Scientist: The target is the Co-chaperone DjlA N-terminal domain-containing protein from the Bacteroidota/Chlorobiota group, and the binder is a nanobody, numbered sequentially.

Target: MKTEAFQNLLLKSAISVMACDGSIDDSEIAEIRNMADNEIYFMGFDIEKPFEETLGYIKENGKNAINEYLNELNQHQLNSKQELLLIEVLIRTIESDNKIEDSEIKFLQMVKSKLSVSEETIITQFPQQMKYLIDFHNYGLHEEFTDEIEFTSDN

Starting design: QVQLVESGGGSVQAGGSLRLSCAASGSISSLYIVGWFRQAPGKEREGVAALRVREGFTYYANSVKGRFTVSLDNAKNTVYLQMNSLKPEDTALYYCAANVRWTSRRRKFRDADYWGQGTQVTVSA

Co-folded model of the target and the binder:
Amino acid sequence: MKTEAFQNLLLKSAISVMACDGSIDDSEIAEIRNMADNEIYFMGFDIEKPFEETLGYIKENGKNAINEYLNELNQHQLNSKQELLLIEVLIRTIESDNKIEDSEIKFLQMVKSKLSVSEETIITQFPQQMKYLIDFHNYGLHEEFTDEIEFTSDN
Amino acid sequence: QVQLVESGGGSVQAGGSLRLSCAASGSISSLYIVGWFRQAPGKEREGVAALRVREGFTYYANSVKGRFTVSLDNAKNTVYLQMNSLKPEDTALYYCAANVRWTSRRRKFRDADYWGQGTQVTVSA
């Protein structure tokens, strides 16, 4: 996968995991923009149009947008290094506000189930996150994401 | 603790090439990210190019894509920045920088753990 297309996939991944905790508000939107401005894996990538498109789609479609993302992920030809970076982005997004929600863990496990890299390999790369990287509840066996997503504005 | 020492700066005419080197005192293969920043007089320091050491992924600022290449030589424990088709606006003090480990917490790209002293690049019209 080419660099810009992969950067777009990383952005979709970050927005999707943040949305899956039950809401996207203005403070969470600001965190994603700050991540895009400061994280090395978005260096040289213009996030504005893809960000607005992805956010708008999730706002309009709720959990259906999350399930479309998971199906789209299955169709990409990622190598193992790209897969591990995608997991890294998800972990960083999940931990960005020091709150780890069950919906985020479920989403992460479902993403892992679409990848070729093993759970053991992922845990070896991210040993400090072993507690939620082990698929204790078999979320990876689920066919679809079922948690409801509601949108709020602090304004 | 890691020490980073840049070299290879100098003066060159527009359209020319330079290769910067960044020698590390510790094993460069144990680093998480190494990168190059630059600061022109009166401007903020900006990221130029970066390399994720384990994965080998490279990233470039839009202003240098297609002209600059970052690379790693593990045997020489050195990071390189090959700068081709140089322009006067590339004139700056160039720094090597590194992060030694990944953390789950968000970190600004320019808040690297270790910095070199910098090497001057001057491109004349």

How does it sit?

Colleague: Its CDR loops span the target's Ile40 loop and the helix bearing Lys81, Leu85 and Glu88. Every structure and binding effect here is a computed estimate, not a measurement.

Scientist: In CDR2, Arg54 hydrogen-bonds to the target's Gln125. Does Arg54 to Ser reduce predicted affinity?

Colleague: Yes, predicted affinity falls, and no reliable pose emerges. Serine is probably too short to reach Gln125. We keep arginine.

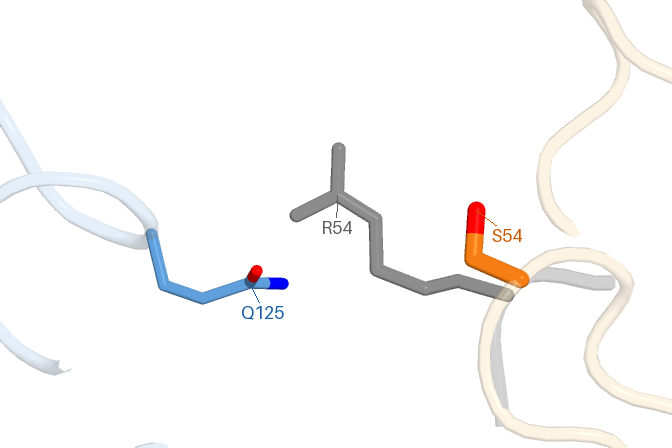
Arg54 to Ser near Gln125, with the old side chain gray, the new one orange and target residues blue. Throughout, dashed lines are the polar contacts of just the one model drawn; the text follows the consensus of the predictions, so the two can differ.

Scientist: CDR1's Tyr32 hydrogen-bonds to the target's Glu88. Would Tyr32 to Arg be expected to raise or lower binding?

Colleague: Lower it sharply, in the prediction, with the placement uncertain. Arginine could pair with glutamate, but may be repelled by the binder's Arg52, which already does. Tyrosine stays.

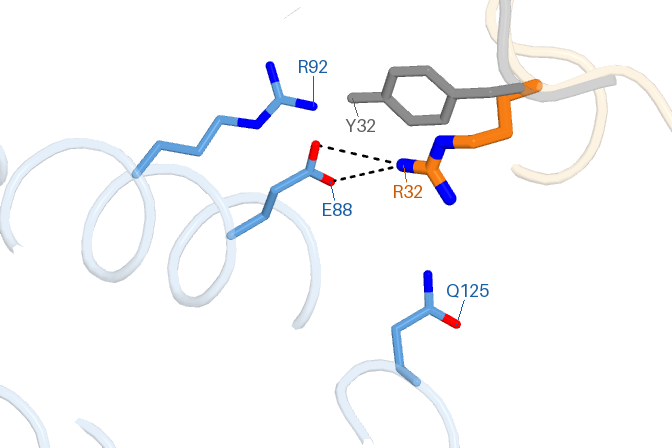
Tyr32 to Arg, with the target's Glu88, Arg92 and Gln125.

Scientist: CDR3's Lys108 rests against the target's Asn38. Is Lys108 to Phe predicted to bind better?

Colleague: Yes, and it becomes the working design. The ring only grazes the target's Ile40, but binder Trp102 gains a hydrogen bond to Tyr41, and the backbone of Ser104 and Arg106 bonds to Arg92. Arg106 loses its salt bridge to Glu31, and Phe109 its backbone bond to Asn38. The benefit may come from CDR3 resettling.

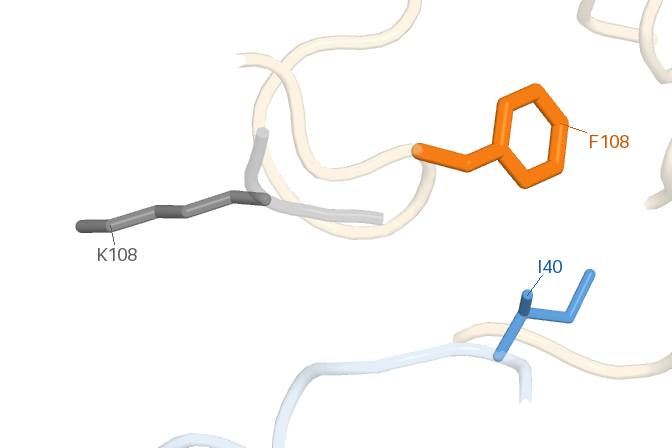
Lys108 to Phe near the target's Ile40, with the old binder laid onto the new pose.

Scientist: Next door, Phe109 lies against the target's Ile40 and Met43. Does Phe109 to Lys leave modelled binding unchanged?

Colleague: No, predicted binding goes up, so we carry it forward. Lysine hydrogen-bonds to the target's Ala36 backbone, lies along Asp37, Asn38, Glu39 and Met43, and restores the backbone bond to Asn38. Its amine probably suits the exposed carbonyls and acidic residues at this helix end. Binder Phe108 also settles onto Ile40, though Trp102 releases Tyr41.

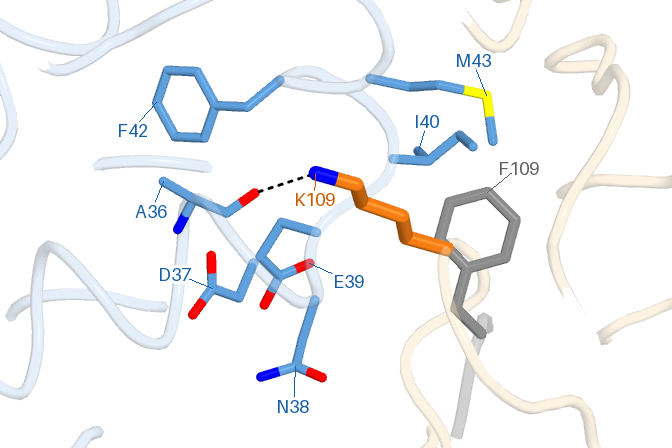
Phe109 to Lys, with the target's Ala36 to Ile40, Phe42 and Met43.

Scientist: With lysine along that stretch, is Lys109 to Ser expected to weaken binding?

Colleague: Yes, greatly, in the prediction. Serine touches only Asn38, and the pose shifts: the binder gains contacts at Lys81 and Leu84, but Tyr32 loses its bond to Glu88 and Ile33 leaves Ile40. Lysine's reach seems to anchor the binder, so it stays.

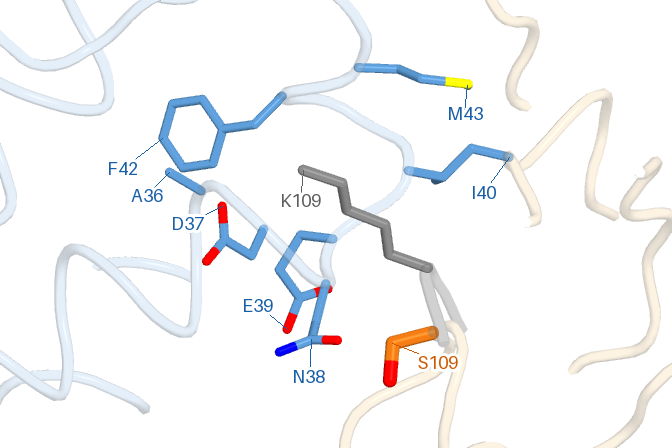
Lys109 to Ser, with the target's Ala36 to Ile40, Phe42 and Met43.

Scientist: CDR3's Thr103 now just brushes the target's Gln128. Which way would Thr103 to Asn move predicted binding?

Colleague: Up, most likely, and this mutation joins the working design. Asparagine only skims Arg92 and Gln128, so the contacts don't explain the gain.

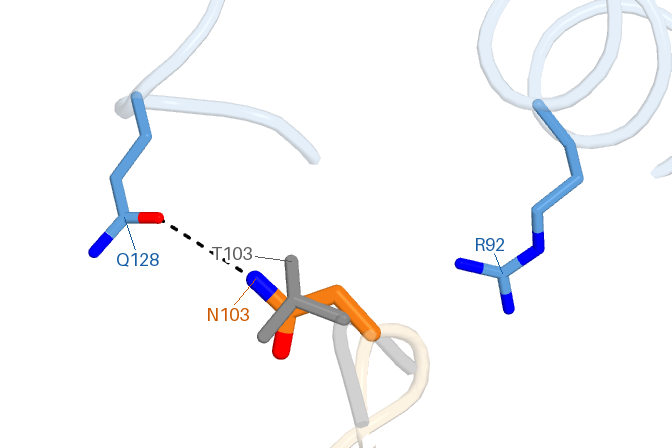
Thr103 to Asn, with the target's Arg92 and Gln128.

Scientist: CDR2's Glu55 leans on the target's Lys81, close to the like-charged Glu88. Is Glu55 to Asn predicted to be the better binder?

Colleague: No, it is predicted far worse, without a dependable pose. Glutamate's length and attraction to Lys81 may outweigh any repulsion from Glu88. We keep it.

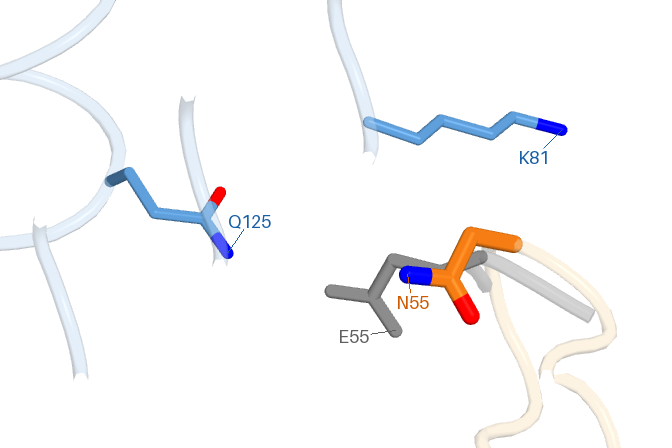
Glu55 to Asn near the target's Lys81 and Gln125, with the variant laid onto the earlier design's pose.

Scientist: Lys109 still bonds to the target's Ala36 backbone and touches Asp37 through Glu39. Does computed binding hold steady with Lys109 to Arg?

Colleague: No, predicted binding drops steeply. Arginine keeps those contacts, adds a bond to Glu39's backbone and reaches Ile40 and Met43, so the contacts don't account for it. Perhaps its broad tip fits less well than a compact amine. Lysine stays.

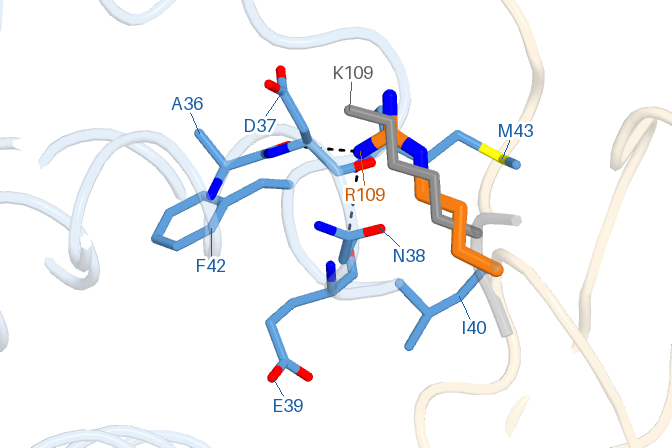
Lys109 to Arg, with the target's Ala36 to Ile40, Phe42 and Met43.

Scientist: CDR2's Phe57 sits on the target's Lys81, Gln82 and Leu85. Is Phe57 to Arg expected to cost affinity?

Colleague: Yes, predicted affinity falls heavily, and the pose is unresolved. The ring probably covers Leu85 and its neighbours' hydrocarbon stems, whereas arginine brings positive charge beside Lys81. We keep phenylalanine.

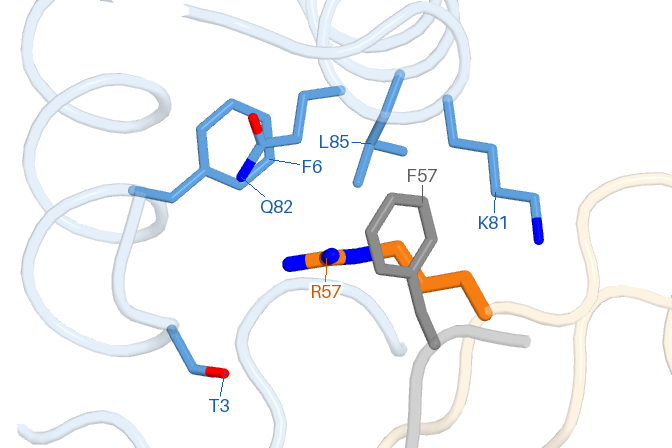
Phe57 to Arg, with the target's Lys81, Gln82 and Leu85 among the residues drawn.

Scientist: CDR3's Arg107 forms a salt bridge with the target's Glu39 and touches the like-charged Arg92. Would Arg107 to His be expected to strengthen or weaken binding?

Colleague: Weaken it considerably, the predictions suggest. Histidine hydrogen-bonds to both and touches Asn38, but the salt bridge goes. Elsewhere, binder Trp102 trades its backbone bond to Arg92 for a bond to Glu88, and Lys109 leaves Glu39. A mostly neutral ring apparently cannot replace the charge pair, so arginine stays.

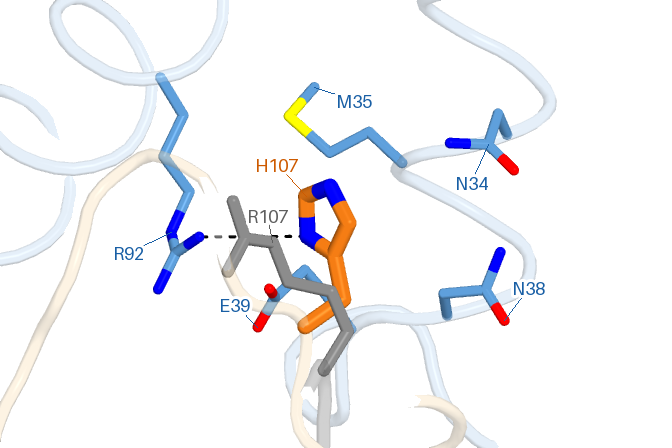
Arg107 to His, with the target's Asn34, Met35, Asn38, Glu39 and Arg92.

Scientist: Lys109 holds the target's Ala36 to Glu39 stretch. In the current working design, is Lys109 to Phe predicted to be better?

Colleague: No, much worse, so lysine remains. The ring returns to Ile40 and Met43 and cannot bond to Ala36, while binder Trp102 rearranges its hydrogen bonds. This agrees with the earlier comparison: the polar anchor seems worth more than that hydrophobic contact.

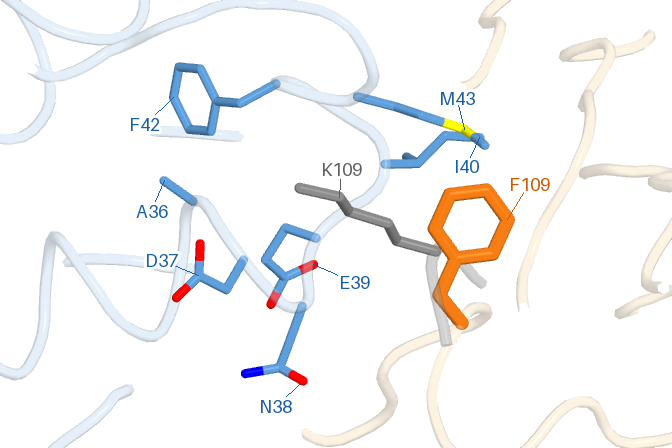
Lys109 to Phe, with the target's Ala36 to Ile40, Phe42 and Met43.

Scientist: Asn103 lightly touches the target's Arg92 and Gln128. Does Asn103 to Trp leave modelled binding unchanged?

Colleague: Yes, about the same in the prediction, so we keep asparagine. Tryptophan makes the same glancing contacts, suggesting an edge position with room to spare. Both lack threonine's branching near the backbone, which might matter for loop shape.

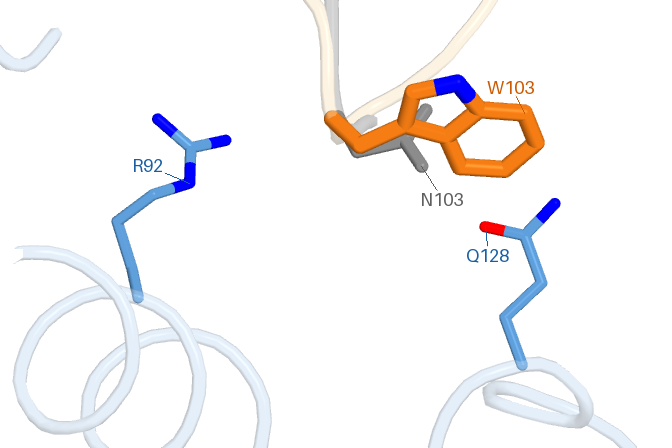
Asn103 to Trp, with the target's Arg92 and Gln128.

Scientist: Phe108 rests on the target's Ile40. Does Phe108 to Gln reduce computed affinity?

Colleague: Yes, predicted affinity drops sharply, with no trustworthy pose. Glutamine, like the original lysine, is flexible and polar-tipped, and probably covers isoleucine less well. The ring stays.

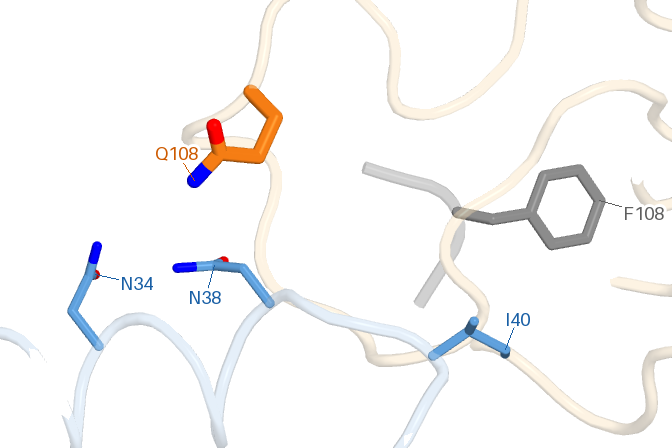
Phe108 to Gln near the target's Asn34, Asn38 and Ile40, with the variant laid onto the earlier design's pose.

Scientist: CDR3's Trp102 nestles among the target's Glu88, Ile91, Arg92, Phe126 and Gln129, with a backbone bond to Arg92. Would Trp102 to Tyr be predicted to raise or lower binding?

Colleague: It is expected to lower it greatly, and the placement becomes doubtful. A single ring presumably cannot fill the space the larger indole occupies. We keep tryptophan.

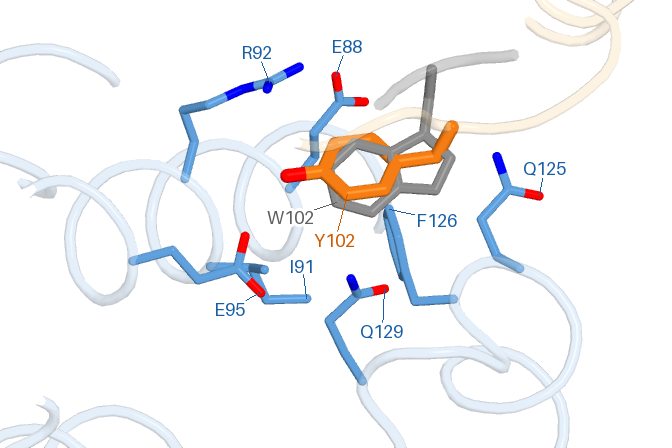
Trp102 to Tyr, with target residues including Glu88, Ile91, Arg92, Phe126 and Gln129.

Scientist: Back to Phe57, on the target's Lys81, Gln82 and Leu85. Is Phe57 to Leu expected to be the better binder?

Colleague: No, it is predicted far worse, with no convincing pose, so phenylalanine stays. Hydrophobicity alone seems insufficient; the broad, flat ring probably matters.

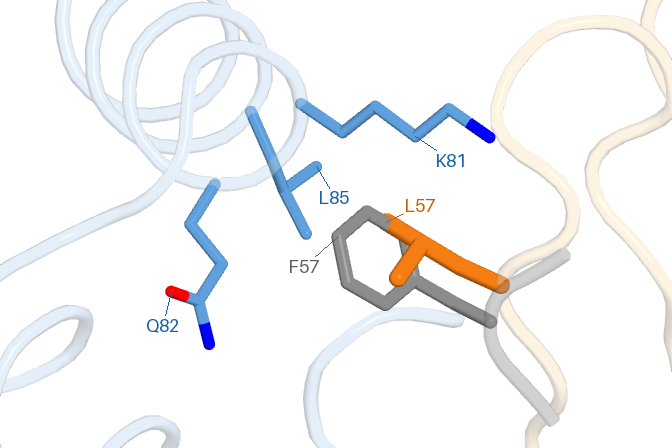
Phe57 to Leu, with the target's Lys81, Gln82 and Leu85.

Scientist: On that same patch, does Phe57 to Gln leave modelled binding as it is?

Colleague: No, predicted binding falls a long way, again without a settled pose. Charged, aliphatic and neutral polar replacements all fare poorly, which points to the ring itself. It stays.

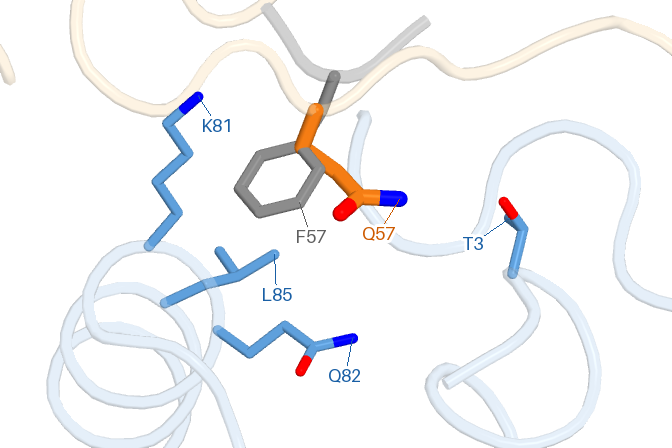
Phe57 to Gln, with the target's Thr3, Lys81, Gln82 and Leu85.

Scientist: Which design is best overall?

Colleague: The one carrying Lys108 to Phe, Phe109 to Lys and Thr103 to Asn. It is predicted to bind far better than the start, and its modelled interface is confident.

Final design: QVQLVESGGGSVQAGGSLRLSCAASGSISSLYIVGWFRQAPGKEREGVAALRVREGFTYYANSVKGRFTVSLDNAKNTVYLQMNSLKPEDTALYYCAANVRWNSRRRFKRDADYWGQGTQVTVSA

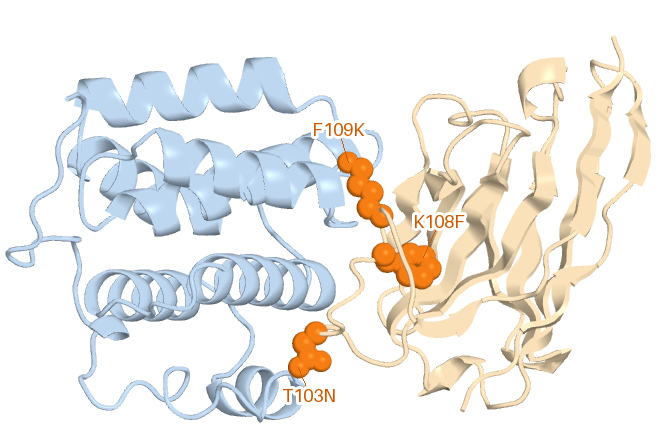
The whole final complex, with the target pale blue, the binder pale orange and the changed side chains as orange spheres.

Scientist: So what does this target want from a binder?

Colleague: The predictions favor aromatic rings on its hydrophobic patches: Trp102 against Ile91 and Phe126, Phe57 against Leu85, and Phe108 against Ile40, which the binder's Ile33, Ala50 and Tyr59 also cover. Around these, they favor specific polar partners: Lys109 at the Ala36 backbone, Arg107 at Glu39, Glu55 beside Lys81, and Tyr32 with Arg52 at Glu88. Arg54 is preferred over serine, although its Gln125 bond is absent from the final model. Position 103 accepts asparagine or tryptophan.

They argue against shrinking or removing those rings, neutralizing Glu55 or Arg107, and putting arginine at 32. Even a conservative swap can be costly: at 109, arginine makes more contacts than lysine yet is predicted to bind far worse.